The target was a DUF7344 domain-containing protein from Natrialbaceae.

Target sequence: MSNVPSESSKNGSDTVDTALEALSHVHRFQLLQSLCEEDPQEAVIASVTDSVERGRDVKSVQIELYHLHLPKLEEAGFIEWEREHDQVSKGPNFDTIEKLLERLSEGRNRELLFN

Starting antibody Fv, numbered sequentially along each chain: VH: EVQLVESGGGLVQPGGSLRLSCEASEINFEYYWYNWVRQAPGKGLEWVSIIDVDGDTNYADSVKGRFTISRDNSKNTMYLQMNSLRAEDTAVYYCARNNPSVGRLFWGQGTLVTVSS VL: QSVLTQPPSVSAAPGQKVTISCSGSSSNAGAYGVSWYQQLPGTAPKLLIYDNNKRPSGIPDRFSGSKSGTSATLGITGLQTGDEADYYCGTDDLSASRSVFGGGTKLTVL

Predicted starting complex, target first:
């Protein structure tokens, strides 16, 4: 029973675990990393960029991004997703993502995370 | 903010042909999916056809082999070529952008096609 | 036959509450967000609810939506005579590369 309502008030280890899970999929990683460089973004453009970089067809990336990944990231507070204008921006919990991405770039080959 | 404007409707005899156009006022037209949806007088909404970002298409059974959806990304325009028209094709035809996860947030105002002798 | 099932009509008095159901399957309403559209006579459909329970800008909060499993519900409170319209649910079946709609529900405000 996870009735503890203040997930946002928990210590940093629960937030870090959630952020690591968010970063554990290549399409979520790509979007979160790109938000560090450009905020906000149109999700449809992000899907095309991801498709080109990953060598996947755009339709498949769009289906996964919009129906699986964006809702998951929004629920965790890592993004804010304004659907009418198709805009994705950094959410209230995004600072944890930035910290983890900085750590990964300092000491690790990010490509090994997804091979 | 997004505007979709259908045109090309009119009166046509059974067995005739007509081409509908849908011009969009958006800068990322090439990355969205677009639909035709029709509504016969006094009837409900009927999905007709879709074209996706890769140019792949699908059709309702009632129009397969007779209708062809296409897009011209350089003109921000989608088309529906309708051949071998029948009286039951009489409807208002709407174009709609398929917004991922929102569905058809943006609809045109429709263009009337009447198939009658 | 419509792919999504709606009651053909519902009615209620001004100021009352009404709900309209929409029943689908695991491949459509169970997998993708459900939208609701209002169609006043002689007009194009207007989006009321998207992604099961979200309202676009300009839609008053007396319109609400929910989904449980493969069934969705549109709720309307504080009924007004101007709410008399046809209401459609719709969703996608992207595995089949198509959109699906309900047959529509005529709302009468008595």
């Amino acid at each position: 029973m996870s009735n503890v309502p203040s997930e946002s008030s928990k210590n940093g280890s629960d937030t870090v675990d959630t952020a690591l899970e968010a970063l554990s999929h290549v399409h979520r990683f790509q979007l979160l990393q790109s938000l560090c460089e450009e905020d906000p973004q149109e999700a449809v453009i992000a899907s095309v960029t991801d498709s080109v970089e990953r060598g996947r067809d755009v339709k498949s990336v769009q289906i996964e991004l919009y129906h699986l990944h964006l809702p998951k990231l929004e629920e965790a507070g890592f993004i804010e997703w304004e659907r009418e204008h198709d805009q994705v921006s950094k959410g209230p919990n995004f600072d944890t993502i930035e910290k983890l991405l900085e750590r990964l770039s300092e000491g690790r080959n990010r490509e090994l995370l997804f091979n | 903010e997004v505007q979709l404007v259908e045109s090309g409707g009119g009166l046509v005899q059974p067995g005739g042909s007509l081409r509908l156009s849908c011009e969009a006022s958006e800068i990322n037209f090439e990355y969205y999916w677009y639909n035709w949806v029709r509504q016969a007088p006094g009837k409900g909404l009927e999905w007709v056809s879709i074209i996706d970002v890769d140019g792949d298409t699908n059709y309702a059974d009632s129009v397969k082999g007779r209708f062809t959806i296409s897009r011209d990304n350089s003109k921000n325009t989608m088309y529906l070529q309708m051949n071998s028209l029948r009286a039951e094709d009489t409807a208002v035809y709407y174009c709609a952008r398929n917004n991922p996860s929102v569905g058809r947030l943006f609809w045109g105002q429709g263009t009337l096609v009447t198939v009658s002798s | 036959q419509s792919v999504l099932t709606q009651p053909p009509s519902v009615s209620a008095a001004p100021g009352q509450k009404v709900t309209i159901s929409c029943s689908g399957s695991s491949s459509n309403a169970g997998a993708y967000g459900v939208s609701w559209y209002q169609q006043l006579p002689g007009t194009a459909p207007k989006l009321l609810i998207y992604d099961n329970n979200k309202r676009p800008s300009g839609i008053p909060d007396r319109f609400s939506g929910s989904k449980s499993g493969t069934s969705a519900t549109l709720g309307i409170t504080g009924l007004q005579t101007g709410d008399e319209a046809d209401y459609y649910c719709g969703t996608d079946d992207l595995s089949a590369s198509r959109s699906v709609f309900g047959g529509g529900t005529k709302l009468t405000v008595l």

All structures and changes in binding described here were computed, and none was confirmed by measurement.

Following heavy-chain Asp56Glu and light-chain Leu94Met, the first candidate was predicted to bind less tightly than the starting design, which remained the baseline. The aspartate had formed a salt bridge with target Lys59, and the leucine had rested against target Ile63. Both substitutions kept the chemical class while lengthening the side chain, but the candidate could not be placed reliably, so its contacts offered no explanation.

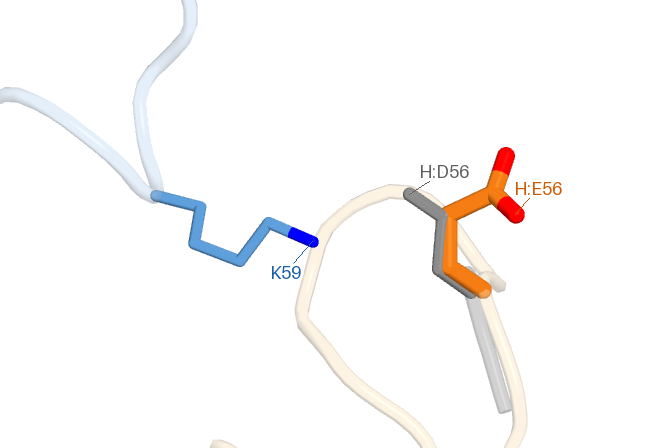
Heavy-chain Asp56Glu is overlaid on the earlier pose near target Lys59, with the old side chain gray, the new one orange and the target residue blue. Throughout, dashed lines are the polar contacts of just the one model drawn; the text goes by what most predictions agree on, which may be fewer bonds.

When heavy-chain Pro100Leu and light-chain Tyr50Phe were introduced, predicted binding improved, and both were carried forward. In CDR-H3, the proline had only grazed target Tyr66, whereas the leucine lay against target Gln62 and Tyr66 and made a backbone hydrogen bond to His67. The phenylalanine kept the tyrosine's contact with target Arg83. Fuller packing plausibly outweighed a lost hydrogen bond between heavy-chain Tyr32 and target Asp86, although neither substitution was tested alone.

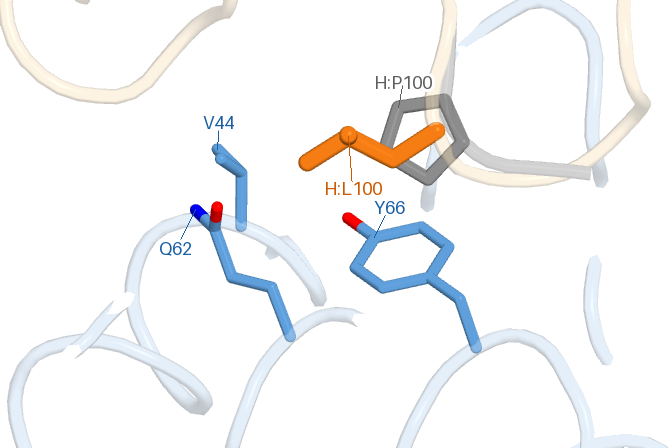
Heavy-chain Pro100Leu is shown with target Val44, Gln62 and Tyr66.

Heavy-chain Tyr31Trp/Val53Lys was a large predicted loss for binding and was discarded. The tyrosine had covered target Ile45 and Val48, and the valine had met target Val58 and Lys59. No dependable pose emerged, but a larger ring may have crowded the hydrophobic patch, and the lysine may have been repelled by target Lys59.

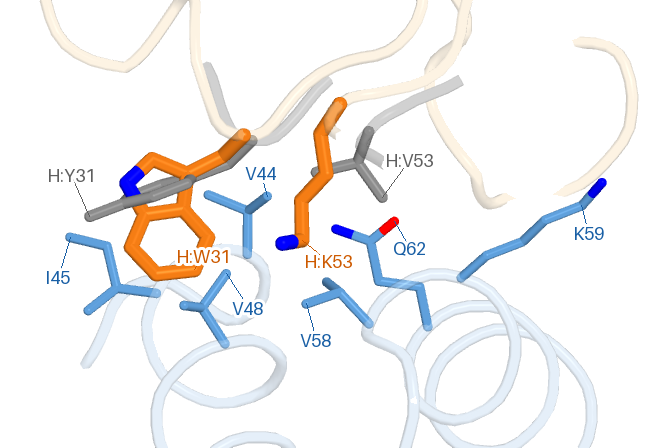
Heavy-chain Tyr31Trp/Val53Lys is overlaid on the earlier pose near target Ile45, Val48, Val58 and Lys59.

Computed binding improved after heavy-chain Asn98Met/Val102Thr and light-chain Phe50Tyr, and this candidate became the baseline. Heavy-chain position 98 made no lasting target contact in either form. The threonine kept the valine's contact with target Arg83, offering a hydroxyl to a polar neighborhood, while the restored tyrosine leaned on target Glu84. Heavy-chain Asp54 and Asp56 gained packing along target Asp57 to Lys59, though light-chain Ser57 lost its hydrogen bonds to target Glu84. The gain could not be assigned to one substitution.

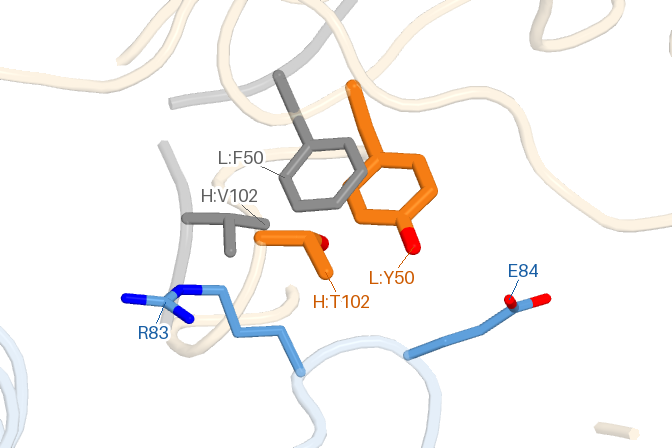
Heavy-chain Val102Thr and light-chain Phe50Tyr are shown with target Arg83 and Glu84.

The heavy-chain Tyr32Gly/Trp33Phe/Ser101Arg form was expected to grip the target far less tightly and was dropped. The tyrosine had touched target Val44, the tryptophan had hydrogen-bonded to target Gln62, and the serine to target Trp81 and Asp86. In the changed pose, glycine had no steady partner, phenylalanine met target Ile63 and Glu64, and arginine merely brushed target Asp57 and Lys59. Lost aromatic surface and added bulk at the serine's site could both have contributed.

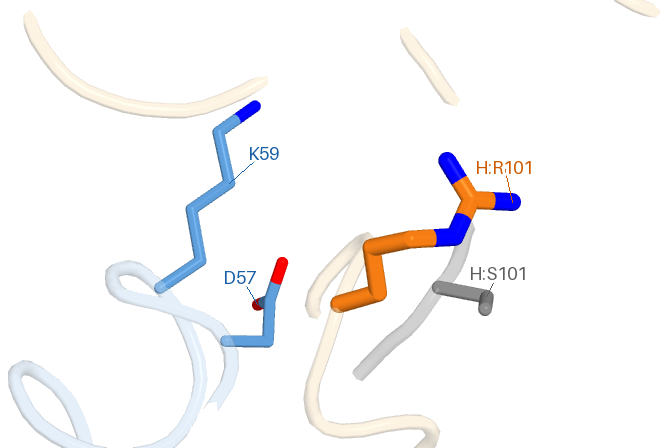
Heavy-chain Ser101Arg is shown near target Asp57 and Lys59, with the old binder overlaid on the new pose.

Set against the baseline, heavy-chain Leu100Pro/Thr102Val with light-chain Arg98Thr came out worse in the prediction and was not kept. Proline still reached target Tyr66 but gave up the leucine's packing against Gln62. The valine stayed on target Arg83, and light-chain position 98 had no steady contact before or after. This was consistent with a benefit from leucine, without isolating it.

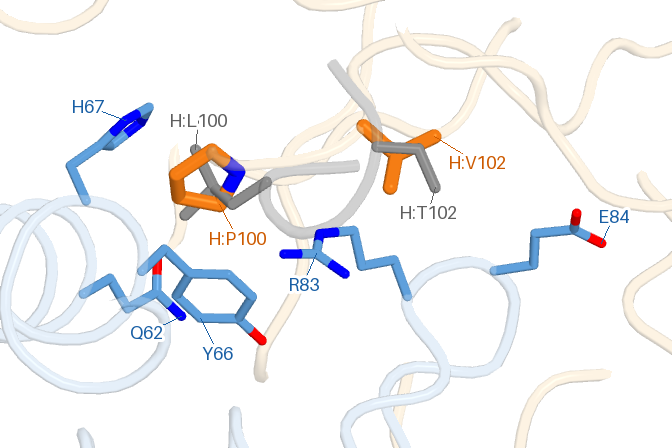
Heavy-chain Leu100Pro/Thr102Val is shown with target Gln62, Tyr66, His67 and Arg83.

Following heavy-chain Asp52Gly/Leu100Ile, the antibody was predicted to bind less tightly, and the baseline stood. Glycine removed a salt bridge to target Lys59, and the pose changed, leaving the isoleucine on target Ser60 instead of Gln62 and Tyr66. The carboxylate may have helped to orient the antibody.

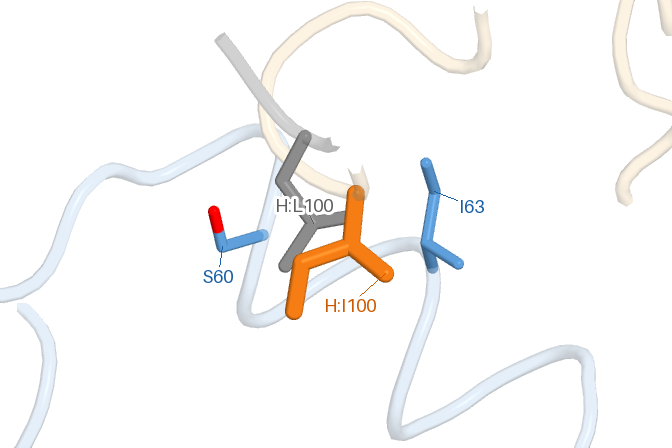
Heavy-chain Leu100Ile is shown near target Ser60 and Ile63, with the old binder overlaid on the new pose.

When light-chain Pro56Ser/Ser57Gly was introduced, modelled binding stayed about the same, and the baseline was retained. Both CDR-L2 positions only skimmed target Glu84 before and after, suggesting a tolerant edge of the interface.

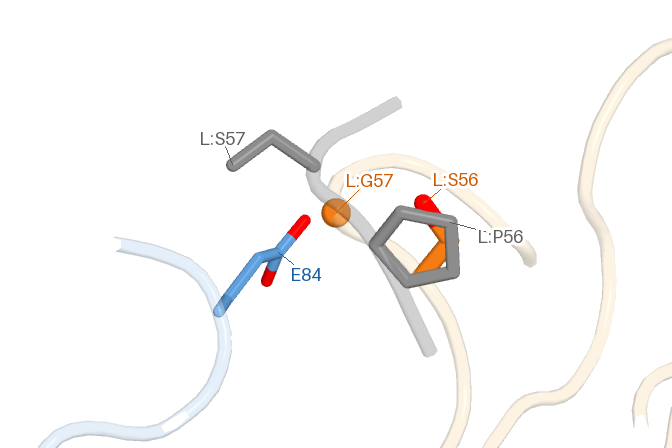
Light-chain Pro56Ser/Ser57Gly is shown with target Glu84.

Heavy-chain Ser101Ala with light-chain Ser97Arg was roughly neutral for predicted binding and was not adopted. Alanine gave up the serine's hydrogen bonds to target Trp81 and Asp86 but nestled among target Tyr66, Trp81 and Arg83. The arginine brought a like charge near target Lys59. Small size may have mattered more than the hydroxyl at heavy-chain position 101, although new hydrogen bonds elsewhere could have masked a cost.

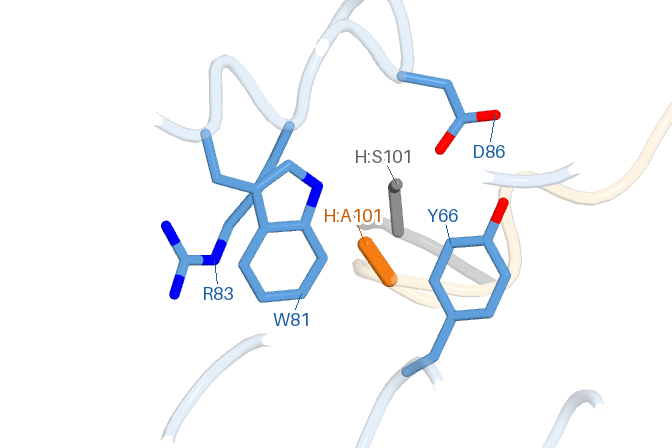
Heavy-chain Ser101Ala is shown with target Tyr66, Trp81, Arg83 and Asp86.

Computed binding deteriorated sharply after heavy-chain Asp54Ser/Ser101Lys, which was discarded. Despite lying near the like-charged target Asp57, the aspartate had hydrogen-bonded to the backbone of target Val58 and Lys59. With no reliable pose for the candidate, the cause was uncertain, but serine may have weakened that anchor, and lysine was probably too long for the site beside target Trp81.

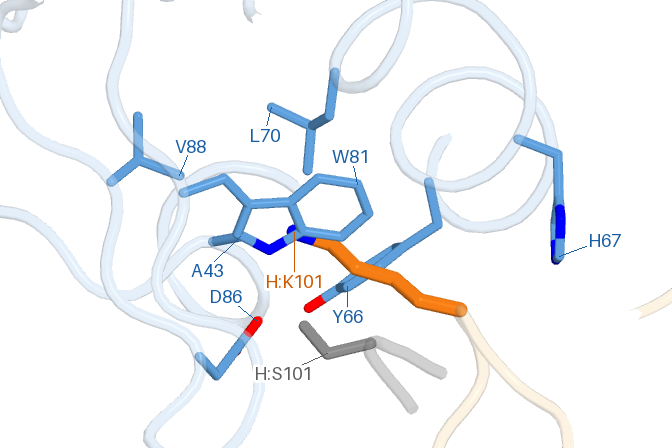
Heavy-chain Ser101Lys is overlaid on the earlier pose among target Tyr66, His67, Leu70, Trp81 and Asp86.

The heavy-chain Trp33Phe/Asp56Tyr form was modelled as gripping far less tightly and was set aside. Phenylalanine still touched target Lys59 but no longer reached Ile63 and, lacking the indole NH, could not hydrogen-bond to target Gln62. The tyrosine replaced a salt bridge to target Lys59 with no steady contact. Either loss could have been responsible.

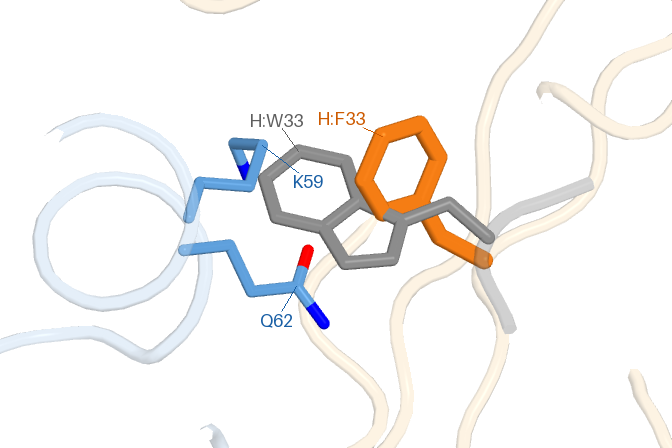
Heavy-chain Trp33Phe is shown near target Lys59 and Gln62, with the old binder overlaid on the new pose.

Compared with the baseline, heavy-chain Asn99Arg with light-chain Pro56Leu was predicted to bind worse and was dropped. Where the old residues had made only glancing contact, both new ones pressed against target Glu84, and the arginine hydrogen-bonded to its backbone. However, heavy-chain Ser101 lost its bonds to target Trp81 and Asp86, so the added contact may have come at the expense of the seating of CDR-H3.

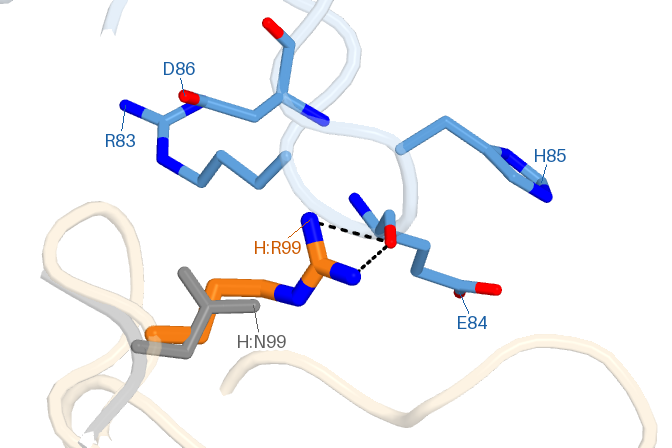
Heavy-chain Asn99Arg is shown with target Arg83, Glu84, His85 and Asp86.

Following heavy-chain Tyr31Phe/Asp56Ser and light-chain Ser57Asp, weaker binding was expected, and the baseline was unchanged. Phenylalanine held target Val44 and Val48 but lost Ile45, while serine gave up the salt bridge to target Lys59. The new aspartate remained at the fringe of target Glu84, an unpromising neighbor for another acid. Heavy-chain Trp33 and Ser101 also lost contacts, so the cost may have been distributed.

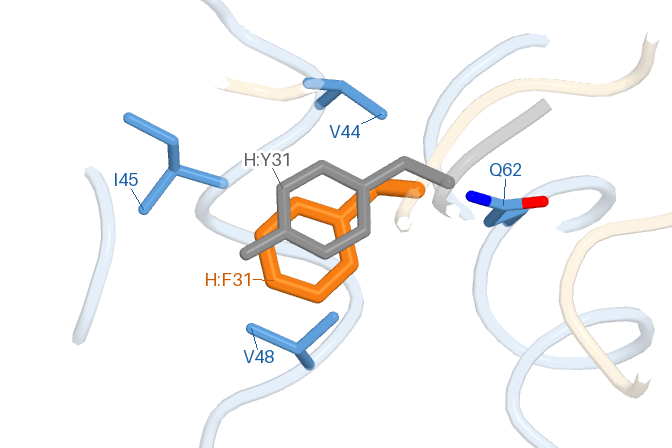
Heavy-chain Tyr31Phe is shown with target Val44, Ile45, Val48 and Gln62.

When heavy-chain Asn28Ile/Leu100Ile was introduced, predicted binding weakened, and neither substitution was kept. The packing partners stayed the same: target Ile45 for the first position, and target Gln62 and Tyr66 for the second. Yet heavy-chain Ser101 lost its hydrogen bond to target Trp81 and its contact with Arg83. Isoleucine branches closer to the backbone than leucine and may have displaced its neighbor.

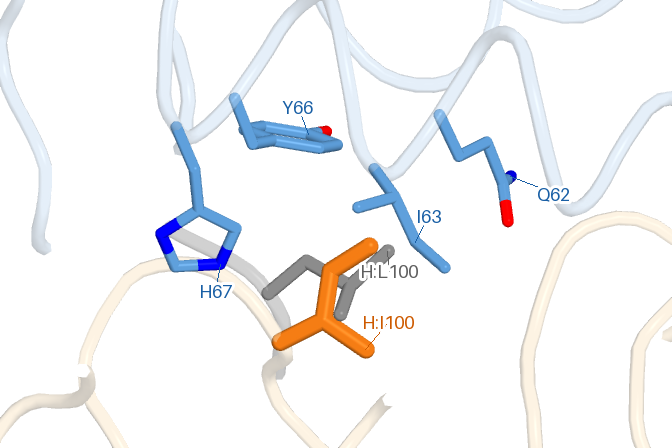
Heavy-chain Leu100Ile is shown with target Gln62, Ile63, Tyr66 and His67.

Heavy-chain Asp52Gly with light-chain Leu94Ile was a large loss for computed binding and was discarded. The aspartate's salt bridge to target Lys59 vanished, and in an altered pose the isoleucine met target Tyr66 and Trp81, whereas the leucine had touched His67. Both candidates carrying this glycine had changed pose, supporting an orienting role for the aspartate.

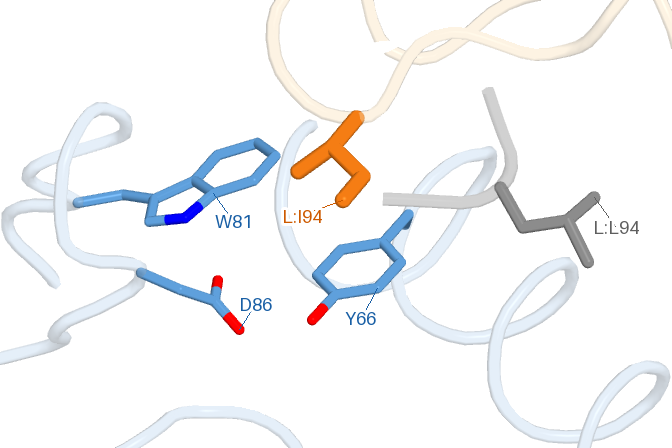
Light-chain Leu94Ile is shown near target Tyr66, Trp81 and Asp86, with the old binder overlaid on the new pose.

Predicted binding improved after heavy-chain Arg104Thr and light-chain Lys54Gln, and both entered the baseline. The lysine had sat near target Arg83, so neutral glutamine plausibly relieved repulsion, although it made no steady contact itself. Heavy-chain position 104 also shed a positive charge without engaging the target. Elsewhere, heavy-chain Tyr32 gained a hydrogen bond to target Glu42 and heavy-chain Asn99 one to the backbone of target Arg83, while some packing on target Ile45, Lys59 and Ile63 was lost. The two contributions could not be separated.

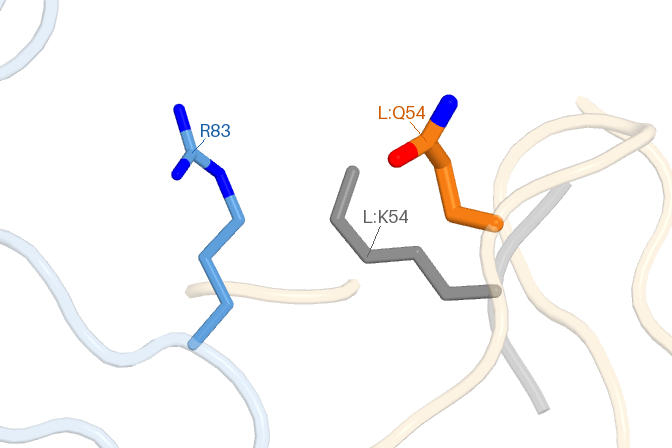
Light-chain Lys54Gln is shown with target Arg83.

The form bearing heavy-chain Asn99Tyr and light-chain Tyr50Glu was predicted to grip far less tightly and was not kept. The asparagine had hydrogen-bonded to the backbone of target Arg83 and Glu84, and the tyrosine kept only the latter bond. Glutamate, despite its complementary charge, lost the ring's contact with target Arg83 and formed no salt bridge. That arginine may have been better served by a flat aromatic surface.

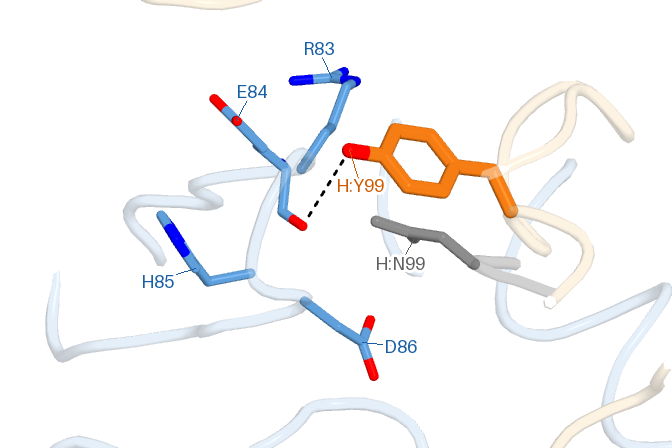
Heavy-chain Asn99Tyr is shown with target Arg83, Glu84, His85 and Asp86.

The best design overall carried heavy-chain Asn98Met/Pro100Leu/Val102Thr/Arg104Thr and light-chain Lys54Gln. It was predicted to bind far better than the starting antibody, with a confidently modelled interface.

Final sequence: VH: EVQLVESGGGLVQPGGSLRLSCEASEINFEYYWYNWVRQAPGKGLEWVSIIDVDGDTNYADSVKGRFTISRDNSKNTMYLQMNSLRAEDTAVYYCARMNLSTGTLFWGQGTLVTVSS VL: QSVLTQPPSVSAAPGQKVTISCSGSSSNAGAYGVSWYQQLPGTAPKLLIYDNNQRPSGIPDRFSGSKSGTSATLGITGLQTGDEADYYCGTDDLSASRSVFGGGTKLTVL

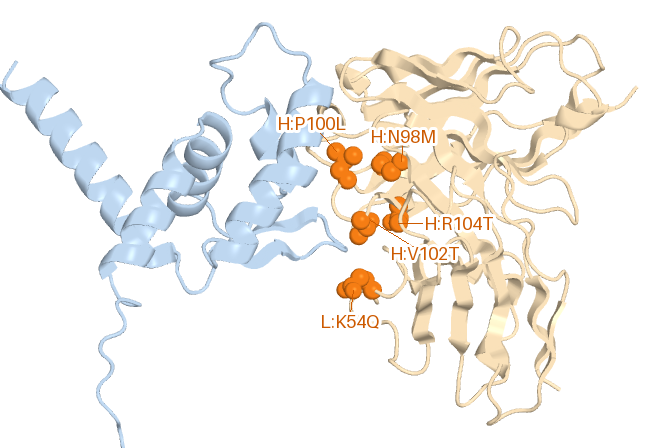
The final complex is shown with the target pale blue, the binder pale orange and the side chains that differ from the start as orange spheres.

The predictions favored an interface carried mainly by the heavy chain. Heavy-chain Tyr31 and Tyr32 supplied aromatic cover for target Val44 and Val48, and heavy-chain Trp33 combined packing on target Lys59 with a hydrogen bond to Gln62. Compact heavy-chain Val53 and backbone-binding Asp54 held target Val58 and Lys59. In heavy-chain CDR-H3, the preferred residues were asparagine at 99 for the target backbone, leucine at 100 against target Gln62 and Tyr66, and a small residue at 101 beside target Trp81. Around target Arg83, the models favored neutral company: heavy-chain Thr102, light-chain Tyr50 and glutamine at light-chain position 54.

Candidates fared worse when they placed long cations at heavy-chain positions 53 or 101, enlarged heavy-chain Asn99, or replaced heavy-chain Trp33 or Leu100. The same held for replacing heavy-chain Asp52 or Asp56, even though their salt bridges were absent from the final model, where light-chain Ser95 and Ser97 hydrogen-bonded to target Lys59. Because substitutions always came in groups, each of these preferences remained an inference.